# Nanobody variants against a DUF2325 domain-containing protein

The target was a DUF2325 domain-containing protein from Clostridia.

Target sequence: MSIVIVGGHDRMSKDYIKVCKKYNCKAKVFTQMETGLRDKIGSPDAVILLTDVVSHKLVRTAKKEADKKNITIIRNHNSTVSSLETVLKNIVNN

Starting nanobody, numbered sequentially along the chain: EVQLVESGGGLVQPGGSLTLSCAASGFTGILNHMAWYRQAPGKKRELVAGINLGGDAHYMDSVKGRFTISRDNAKNSVYLQMNSLRAEDTAVYYCATTYDRGHDWIFVWGQGTLVTVSS

Modelled complex:
């Protein structure tokens, strides 16, 4: 399963990737606006918005791209690794 | 709490057709993205089709041209029309959605409905 994480704390990006890997998820993390962001998002199985610490422009861009591509969007206001882990358990567990 | 209830599963011969329905209840607000997933025995759950609020649909490659996803926003329902069914389409089909609950958009699974394609 591929995941794109948008937002959250930049210093936690490696921790976000690590917990995704624990649940057999490949993750890309974008904590700041980047050139070519829409292409870099690609077509993951889900986009997870961590909105606690994130620019409005970054969230709007990611949300618009995911909506256009019919990608599931999950929004979580808590940007901790343990909150992300709870989201991951829900979407990968049947 | 949001609940999703699937219906319309059953036994069908190859080449046959089924319509799956999913109704959402127990919520206030608007459902955003709605989707159908499936899980065959011994396999991982996979996305079959999705539809956004504006009615734009996406499909996995193996079902394009055979399956059609649609939604009725007034009934908070999503449908999957399945035509030209094959044995490979045998699976439990799950409805899924995200809904707005204040600060969070929560992902919700349905209970599943079994589709068996067998001669």
């Amino acid at each position: 399963m591929s995941i794109v994480i948008v937002g959250g704390h930049d210093r936690m990006s490696k921790d976000y990737i690590k917990v995704c890997k624990k649940y057999n998820c490949k993750a890309k993390v974008f904590t700041q606006m980047e050139t070519g962001l829409r292409d870099k998002i690609g077509s993951p199985d889900a986009v997870i918005l961590l909105t606690d610490v994130v620019s409005h422009k970054l969230v709007r861009t990611a949300k618009k791209e995911a909506d256009k591509k019919n990608i599931t969007i999950i929004r979580n206001h808590n940007s901790t690794v343990s909150s992300l882990e709870t989201v991951l358990k829900n979407i990968v567990n049947n | 709490e949001v609940q999703l209830v699937e219906s319309g599963g059953g036994l069908v011969q190859p080449g046959g057709s089924l319509t799956l329905s999913c109704a959402a209840s127990g919520f206030t607000g608007i459902l955003n993205h709605m989707a159908w997933y499936r899980q065959a025995p011994g396999k991982k759950r996979e996305l079959v089709a999705g539809i956004n609020l504006g009615g734009d649909a996406h499909y996995m490659d193996s079902v394009k041209g055979r399956f059609t996803i649609s939604r009725d926003n007034a009934k908070n329902s999503v449908y999957l029309q399945m035509n030209s069914l094959r044995a490979e389409d045998t699976a439990v089909y799950y409805c899924a959605t995200t809904y707005d609950r204040g600060h969070d958009w929560i992902f919700v699974w349905g209970q599943g409905t079994l589709v068996t394609v067998s001669s």

All structures and effects on binding were computed, not measured.

## CDR2 and the target's N70 loop

Trial 1 changed the binder's CDR2: I to V at position 51, N to D at position 52 and D to L at position 56. I51 grazed target N70, while the backbones of N52 and D56 hydrogen-bonded to it. The combination was expected to reduce affinity, so the starting design remained the parent sequence, the best so far. No reliable pose emerged to explain the loss.

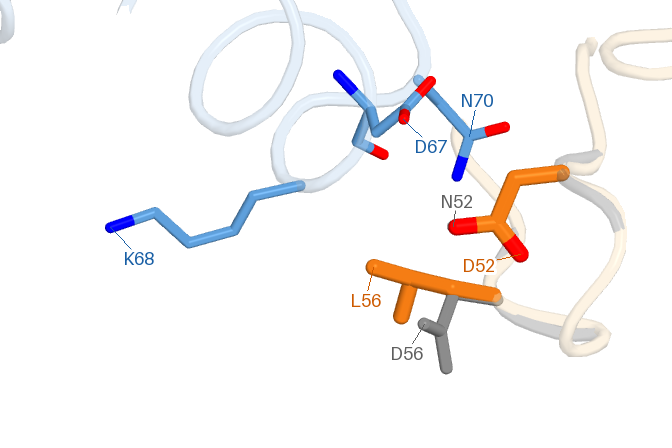
D52 and L56 overlaid on the parent's pose near target N70, with old side chains gray, new ones orange and target residues blue. In every panel, a dashed line is a polar contact in that particular model; the description keeps to bonds found in a majority of the models.

## CDR3 and CDR1 along target residues 70 to 77

Trial 2 changed W to R at position 105 in CDR3. W105 lay against target K63, I73 and R75, pairing backbone to backbone with R75. This was expected to reduce affinity. The variant could not be placed reliably; arginine may have been repelled by the target's positive K63 and R75.

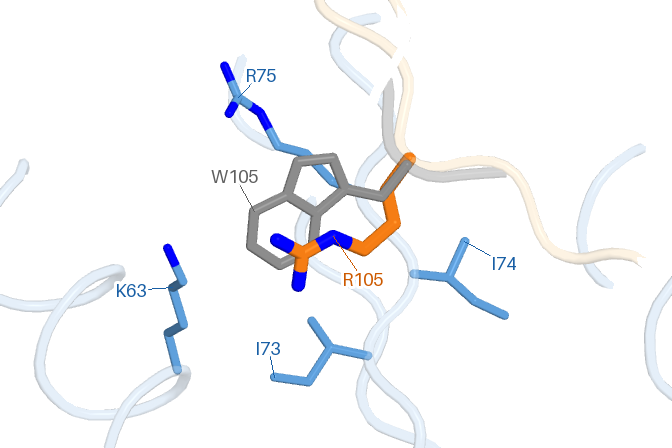
R105 overlaid near target K63, I73 and R75.

Trial 3 combined H to A at position 33 in CDR1 with H to D at position 103 in CDR3. H33 hydrogen-bonded to target N70 and T72, while H103 touched target H77 and bonded through its backbone to R75. Reduced affinity was expected, and the pose was uncertain. Losing the polar side chain at 33 may have contributed.

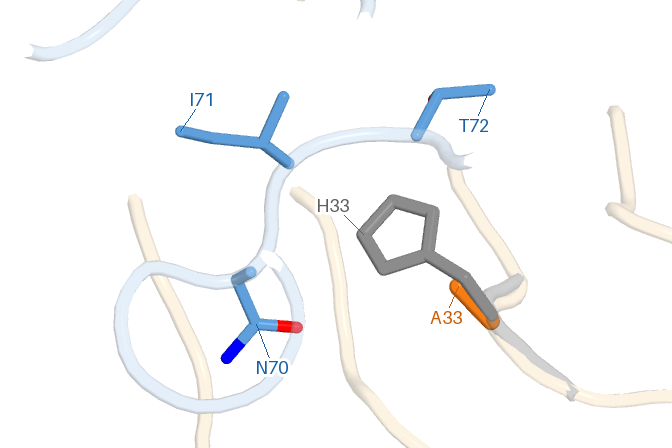
A33 overlaid near target N70 and T72.

In trial 4, CDR3 received T to I at position 98 and D to T at position 104. T98 skimmed target residues 72 to 74, and D104 hydrogen-bonded to the backbone and side chain of target H77. The pair was expected to reduce affinity. No dependable structure resulted, but threonine may have been a poorer partner for that histidine.

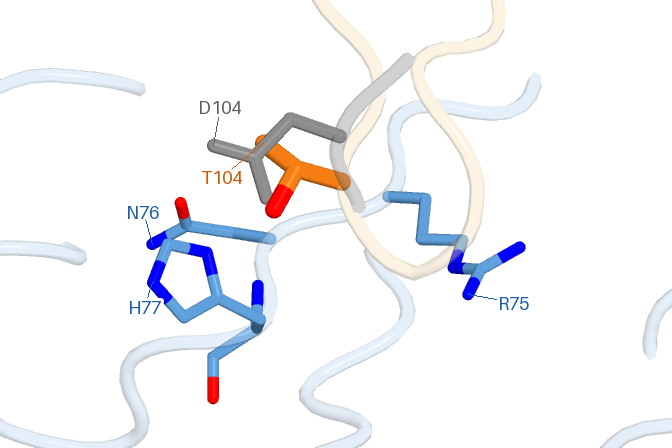
T104 overlaid near target R75, N76 and H77.

## The N70 loop and the adjoining strand

Trial 5 changed G to D at position 50, D to E at position 56 and A to E at position 57. G50 and A57 brushed target N70, to which the D56 backbone bonded. These changes were expected to reduce affinity. The pose was unresolved, though added negative charge near target D67 was a possible cause.

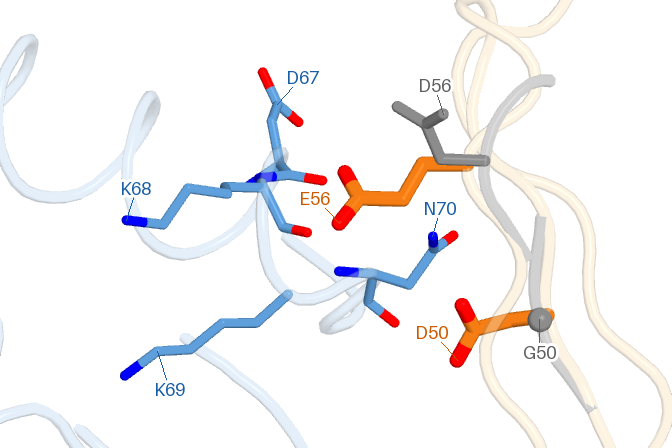
D50 and E56 overlaid near target residues D67 to N70.

Trial 6 introduced H to F at position 33, H to G at position 103 and W to Y at position 105. H33 had engaged target N70 and T72, and the other two met the target around R75. The expected effect was reduced affinity. With no trustworthy pose, the loss could not be assigned to one change.

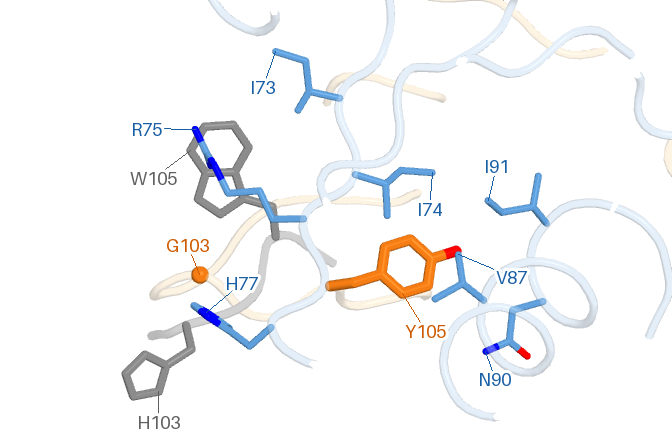
Y105 and G103 with target I73, I74, R75 and H77.

Trial 7 joined H to F at position 33 with G to A at position 50 and I to R at position 51. All three old residues met target N70, G50 and I51 only lightly. This set was expected to reduce affinity, leaving the parent sequence unchanged. Its placement was uncertain, but phenylalanine's inability to form side-chain hydrogen bonds may have mattered.

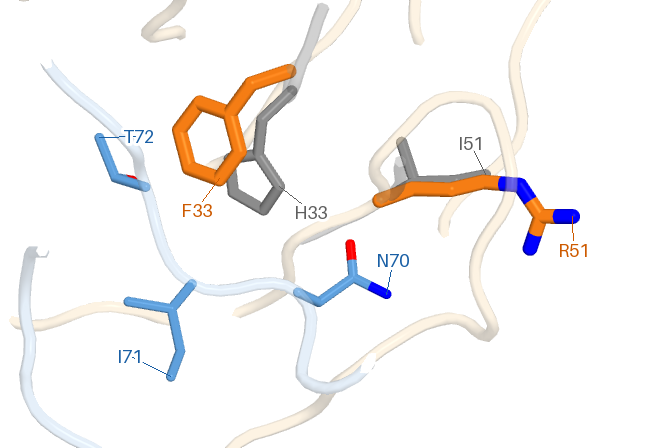
F33 and R51 overlaid near target N70, I71 and T72.

Trial 8 changed A to T at position 57 and H to R at position 58 in CDR2. A57 brushed target N70, and H58 rested against it. Together they were expected to enhance affinity, and both entered the parent sequence. T57 remained peripheral, while R58 kept the packing and hydrogen-bonded to the backbone of target P44. Arginine's reach plausibly helped, although neither change was tested alone.

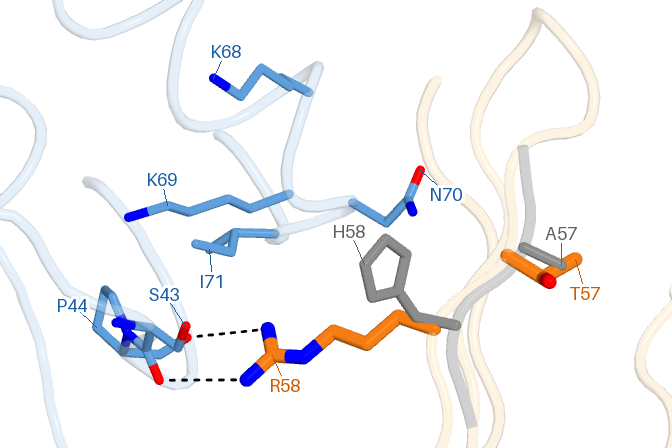
T57 and R58 with target S43, P44 and N70.

## CDR3 against the target's strand and helices

Trial 9 tested W to Y at position 105 alone. In the parent sequence, W105 covered target K63, I73, I74 and R75. The change was expected to reduce affinity. Y105 retained those contacts and the backbone pairing, and binder N52 gained packing against target N70, so the contacts did not explain the result. The smaller ring may have buried less surface.

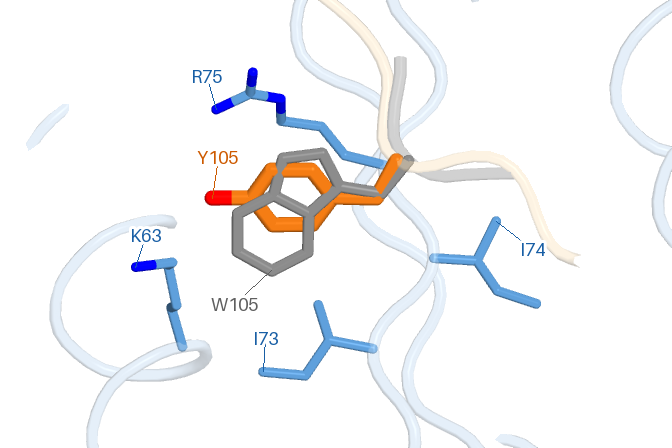
Y105 with target K63, I73, I74 and R75.

Trial 10 changed M to S at position 34, W to R at position 105 and F to P at position 107. M34, in CDR1, had no lasting target contact, and W105 lay along the strand. F107 packed against target T72, I74 and I91, its backbone bonding to N90. Sharply reduced affinity was expected, with no reliable pose. Losing both aromatic rings probably removed important packing.

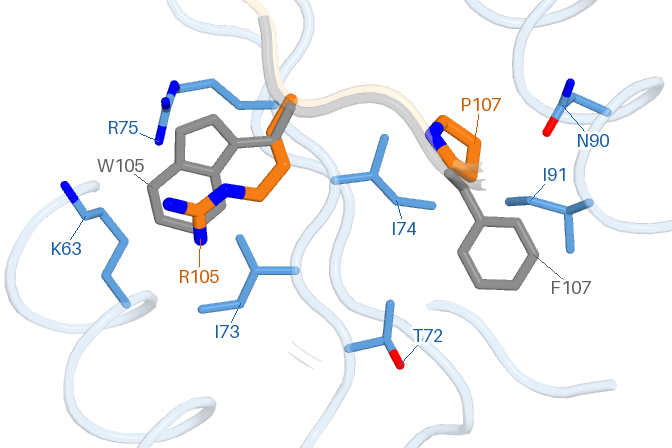
R105 and P107 with target K63, I74, R75 and I91.

## Polar contacts at either end of the strand

Trial 11 changed R to Y at position 58, where arginine touched target N70 and bonded to the P44 backbone. This was expected to reduce affinity greatly. The pose was unresolved, but a rigid ring presumably could not replace a long, flexible hydrogen-bond donor.

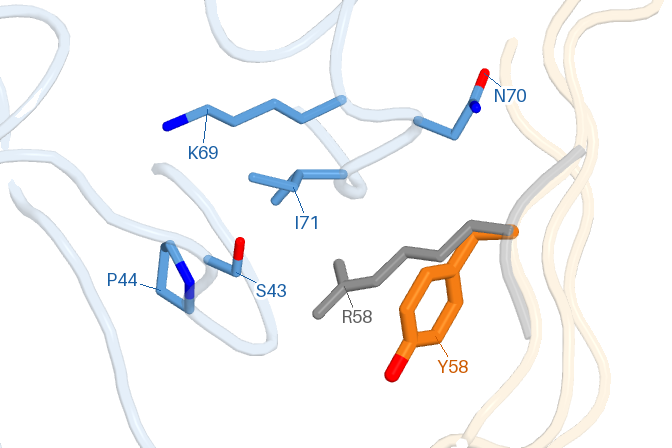
Y58 overlaid near target P44 and N70.

In trial 12, D to S at position 104 replaced the hydrogen-bonding partner of target H77. A large reduction in affinity was expected, and no dependable complex emerged. Serine, like threonine earlier, probably lacked the carboxylate's reach and charge.

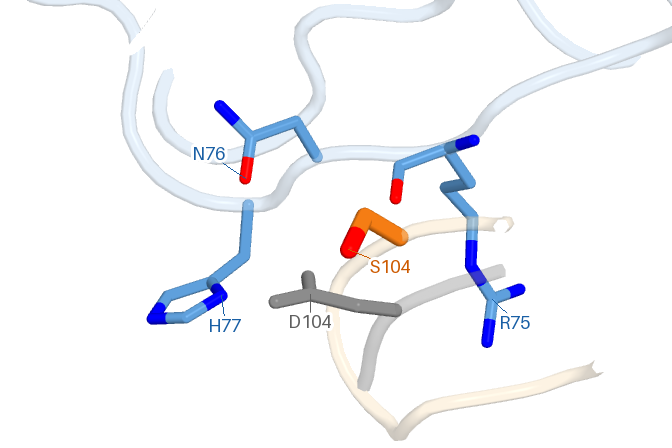
S104 overlaid near target R75, N76 and H77.

Trial 13 isolated N to D at position 52. In the parent sequence, N52 hydrogen-bonded to the backbone of target D67. The change was expected to reduce affinity severely, and left the pose uncertain. Aspartate cannot donate to a backbone carbonyl as an amide can, which likely mattered, as may repulsion from target D67.

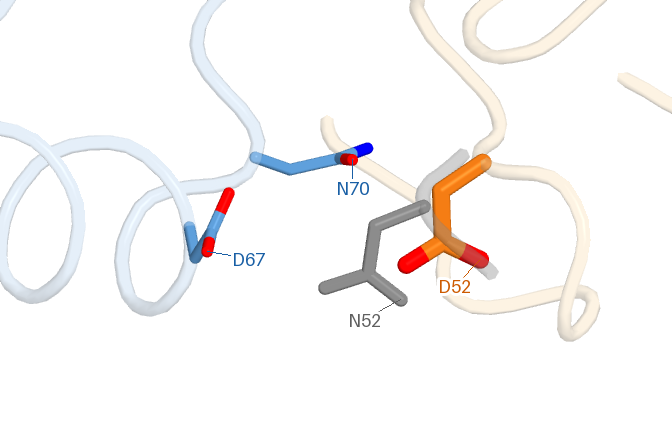
D52 with target D67 and N70.

Trial 14 combined N to L at position 52, W to E at position 105 and F to L at position 107. The old residues contacted, respectively, the target's D67 backbone, its strand and its I74 and I91 patch. Greatly reduced affinity was expected. The binder could not be placed reliably, perhaps because polar and aromatic contacts were disrupted together.

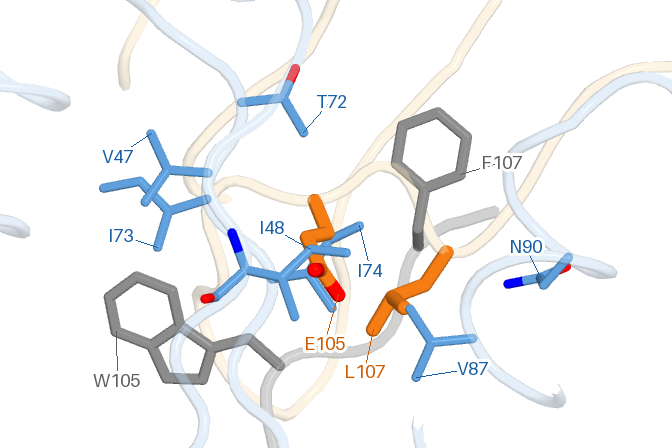
E105 and L107 overlaid near target I73, I74 and N90.

Trial 15 changed H to L at position 33, where histidine both packed against and hydrogen-bonded to target N70 and T72. This alone was expected to reduce affinity markedly. No clear pose resulted, but alongside the alanine and phenylalanine variants, it suggested that the site needed a polar side chain.

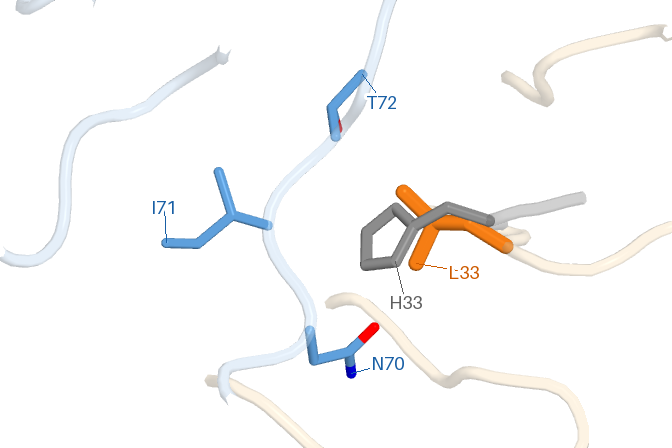
L33 with target N70, I71 and T72.

## CDR3 beside target R75

Trial 16 changed D to S at position 100, which only grazed target R75. The change was expected to enhance affinity and joined the parent sequence. S100 made no persistent target contact, binder G102 lost its backbone bond to target R75, and binder H103 stopped packing against target H77. These contacts did not explain the gain; an effect on loop shape was one possibility.

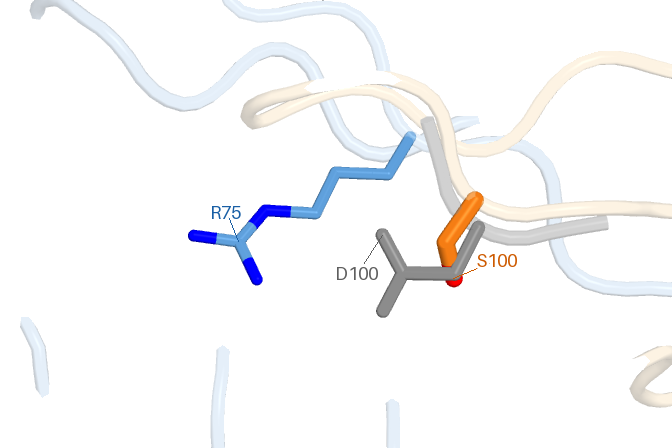
S100 with target R75.

## The CDRs around target N70 and T72

Trial 17 changed H to Q at position 33, G to Q at position 50 and H to Q at position 103. H33 hydrogen-bonded to target N70 and T72, while the backbones of G50 and H103 bonded to target N70 and R75, respectively. The set was expected to enhance affinity greatly, and all three entered the parent sequence.

Q50 kept its backbone bond and added hydrogen bonds to target N70 and T72. Q33 packed against target I71 and T72 and bonded to the I73 backbone, while Q103 preserved its backbone bond. Binder R58 gained a bond to the target's N70 backbone and binder D104 gained packing against target R75, though binder W109 lost packing against target I91. Glutamine both donates and accepts hydrogen bonds, so Q50 may have taken over histidine's role and let Q33 reach the strand. No variant separated their contributions.

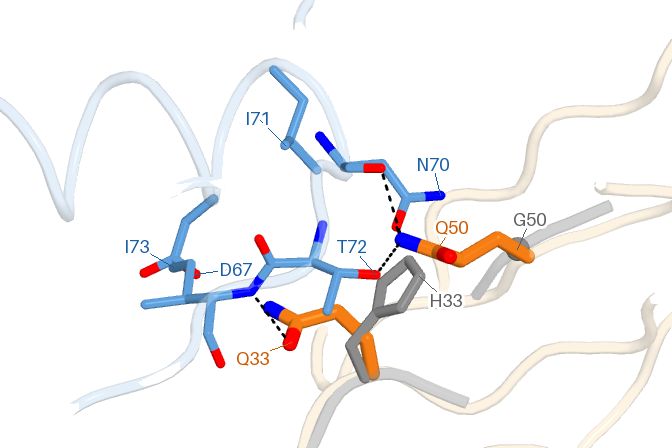
Q33 and Q50 with target N70, I71, T72 and I73.

Trial 18 changed D to S at position 56, R to K at position 58 and F to A at position 107. D56 and R58 bonded to target N70, and F107 covered target T72, I74 and I91. A steep reduction in affinity was expected, so the parent sequence stood. The pose was uncertain; losing the ring or arginine's guanidinium group could have been responsible.

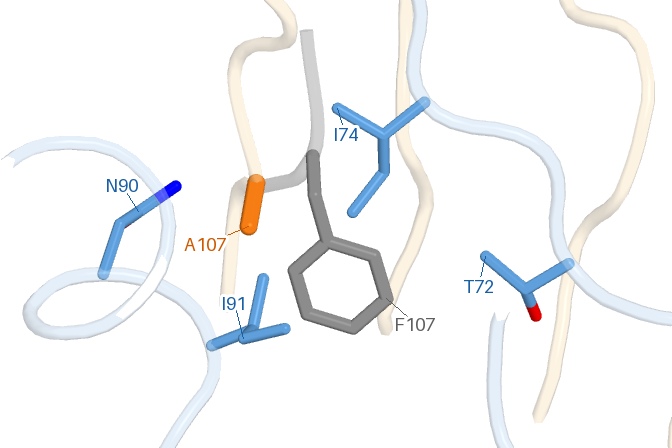
A107 overlaid near target T72, I74, N90 and I91.

## The whole interface

The best design came from trial 17, retained the changes from trials 8 and 16, and had far better predicted affinity than the start.

Its sequence: EVQLVESGGGLVQPGGSLTLSCAASGFTGILNQMAWYRQAPGKKRELVAQINLGGDTRYMDSVKGRFTISRDNAKNSVYLQMNSLRAEDTAVYYCATTYSRGQDWIFVWGQGTLVTVSS

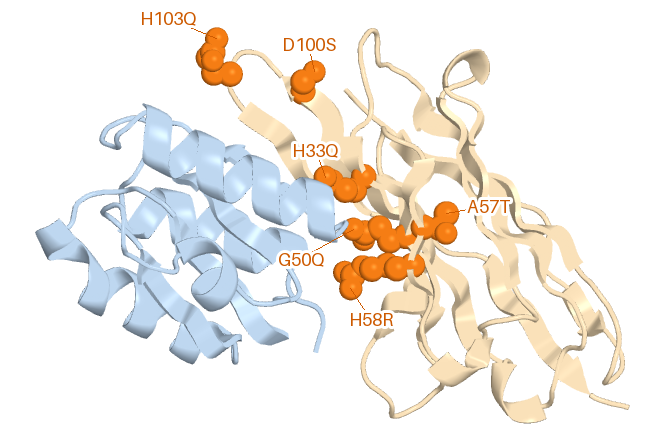
The final complex, with the target pale blue, the binder pale orange and side chains differing from the start as orange spheres.

Around target D67, N70 and T72, the predictions favored hydrogen-bond donors on the binder: glutamine at 33 and 50, asparagine at 52 and arginine at 58. Along the target's strand and helices, they favored large aromatics, W105 and F107, although F107 was only changed in combination. Target H77 was best matched by aspartate at 104. Binder positions 56 and 103 bonded through their backbones, leaving their side-chain preferences less certain, and serine was preferred to aspartate at 100.

The predictions disfavored nonpolar residues at 33, aspartate at 52, tyrosine at 58, short hydroxyl side chains at 104, and smaller or charged replacements for W105.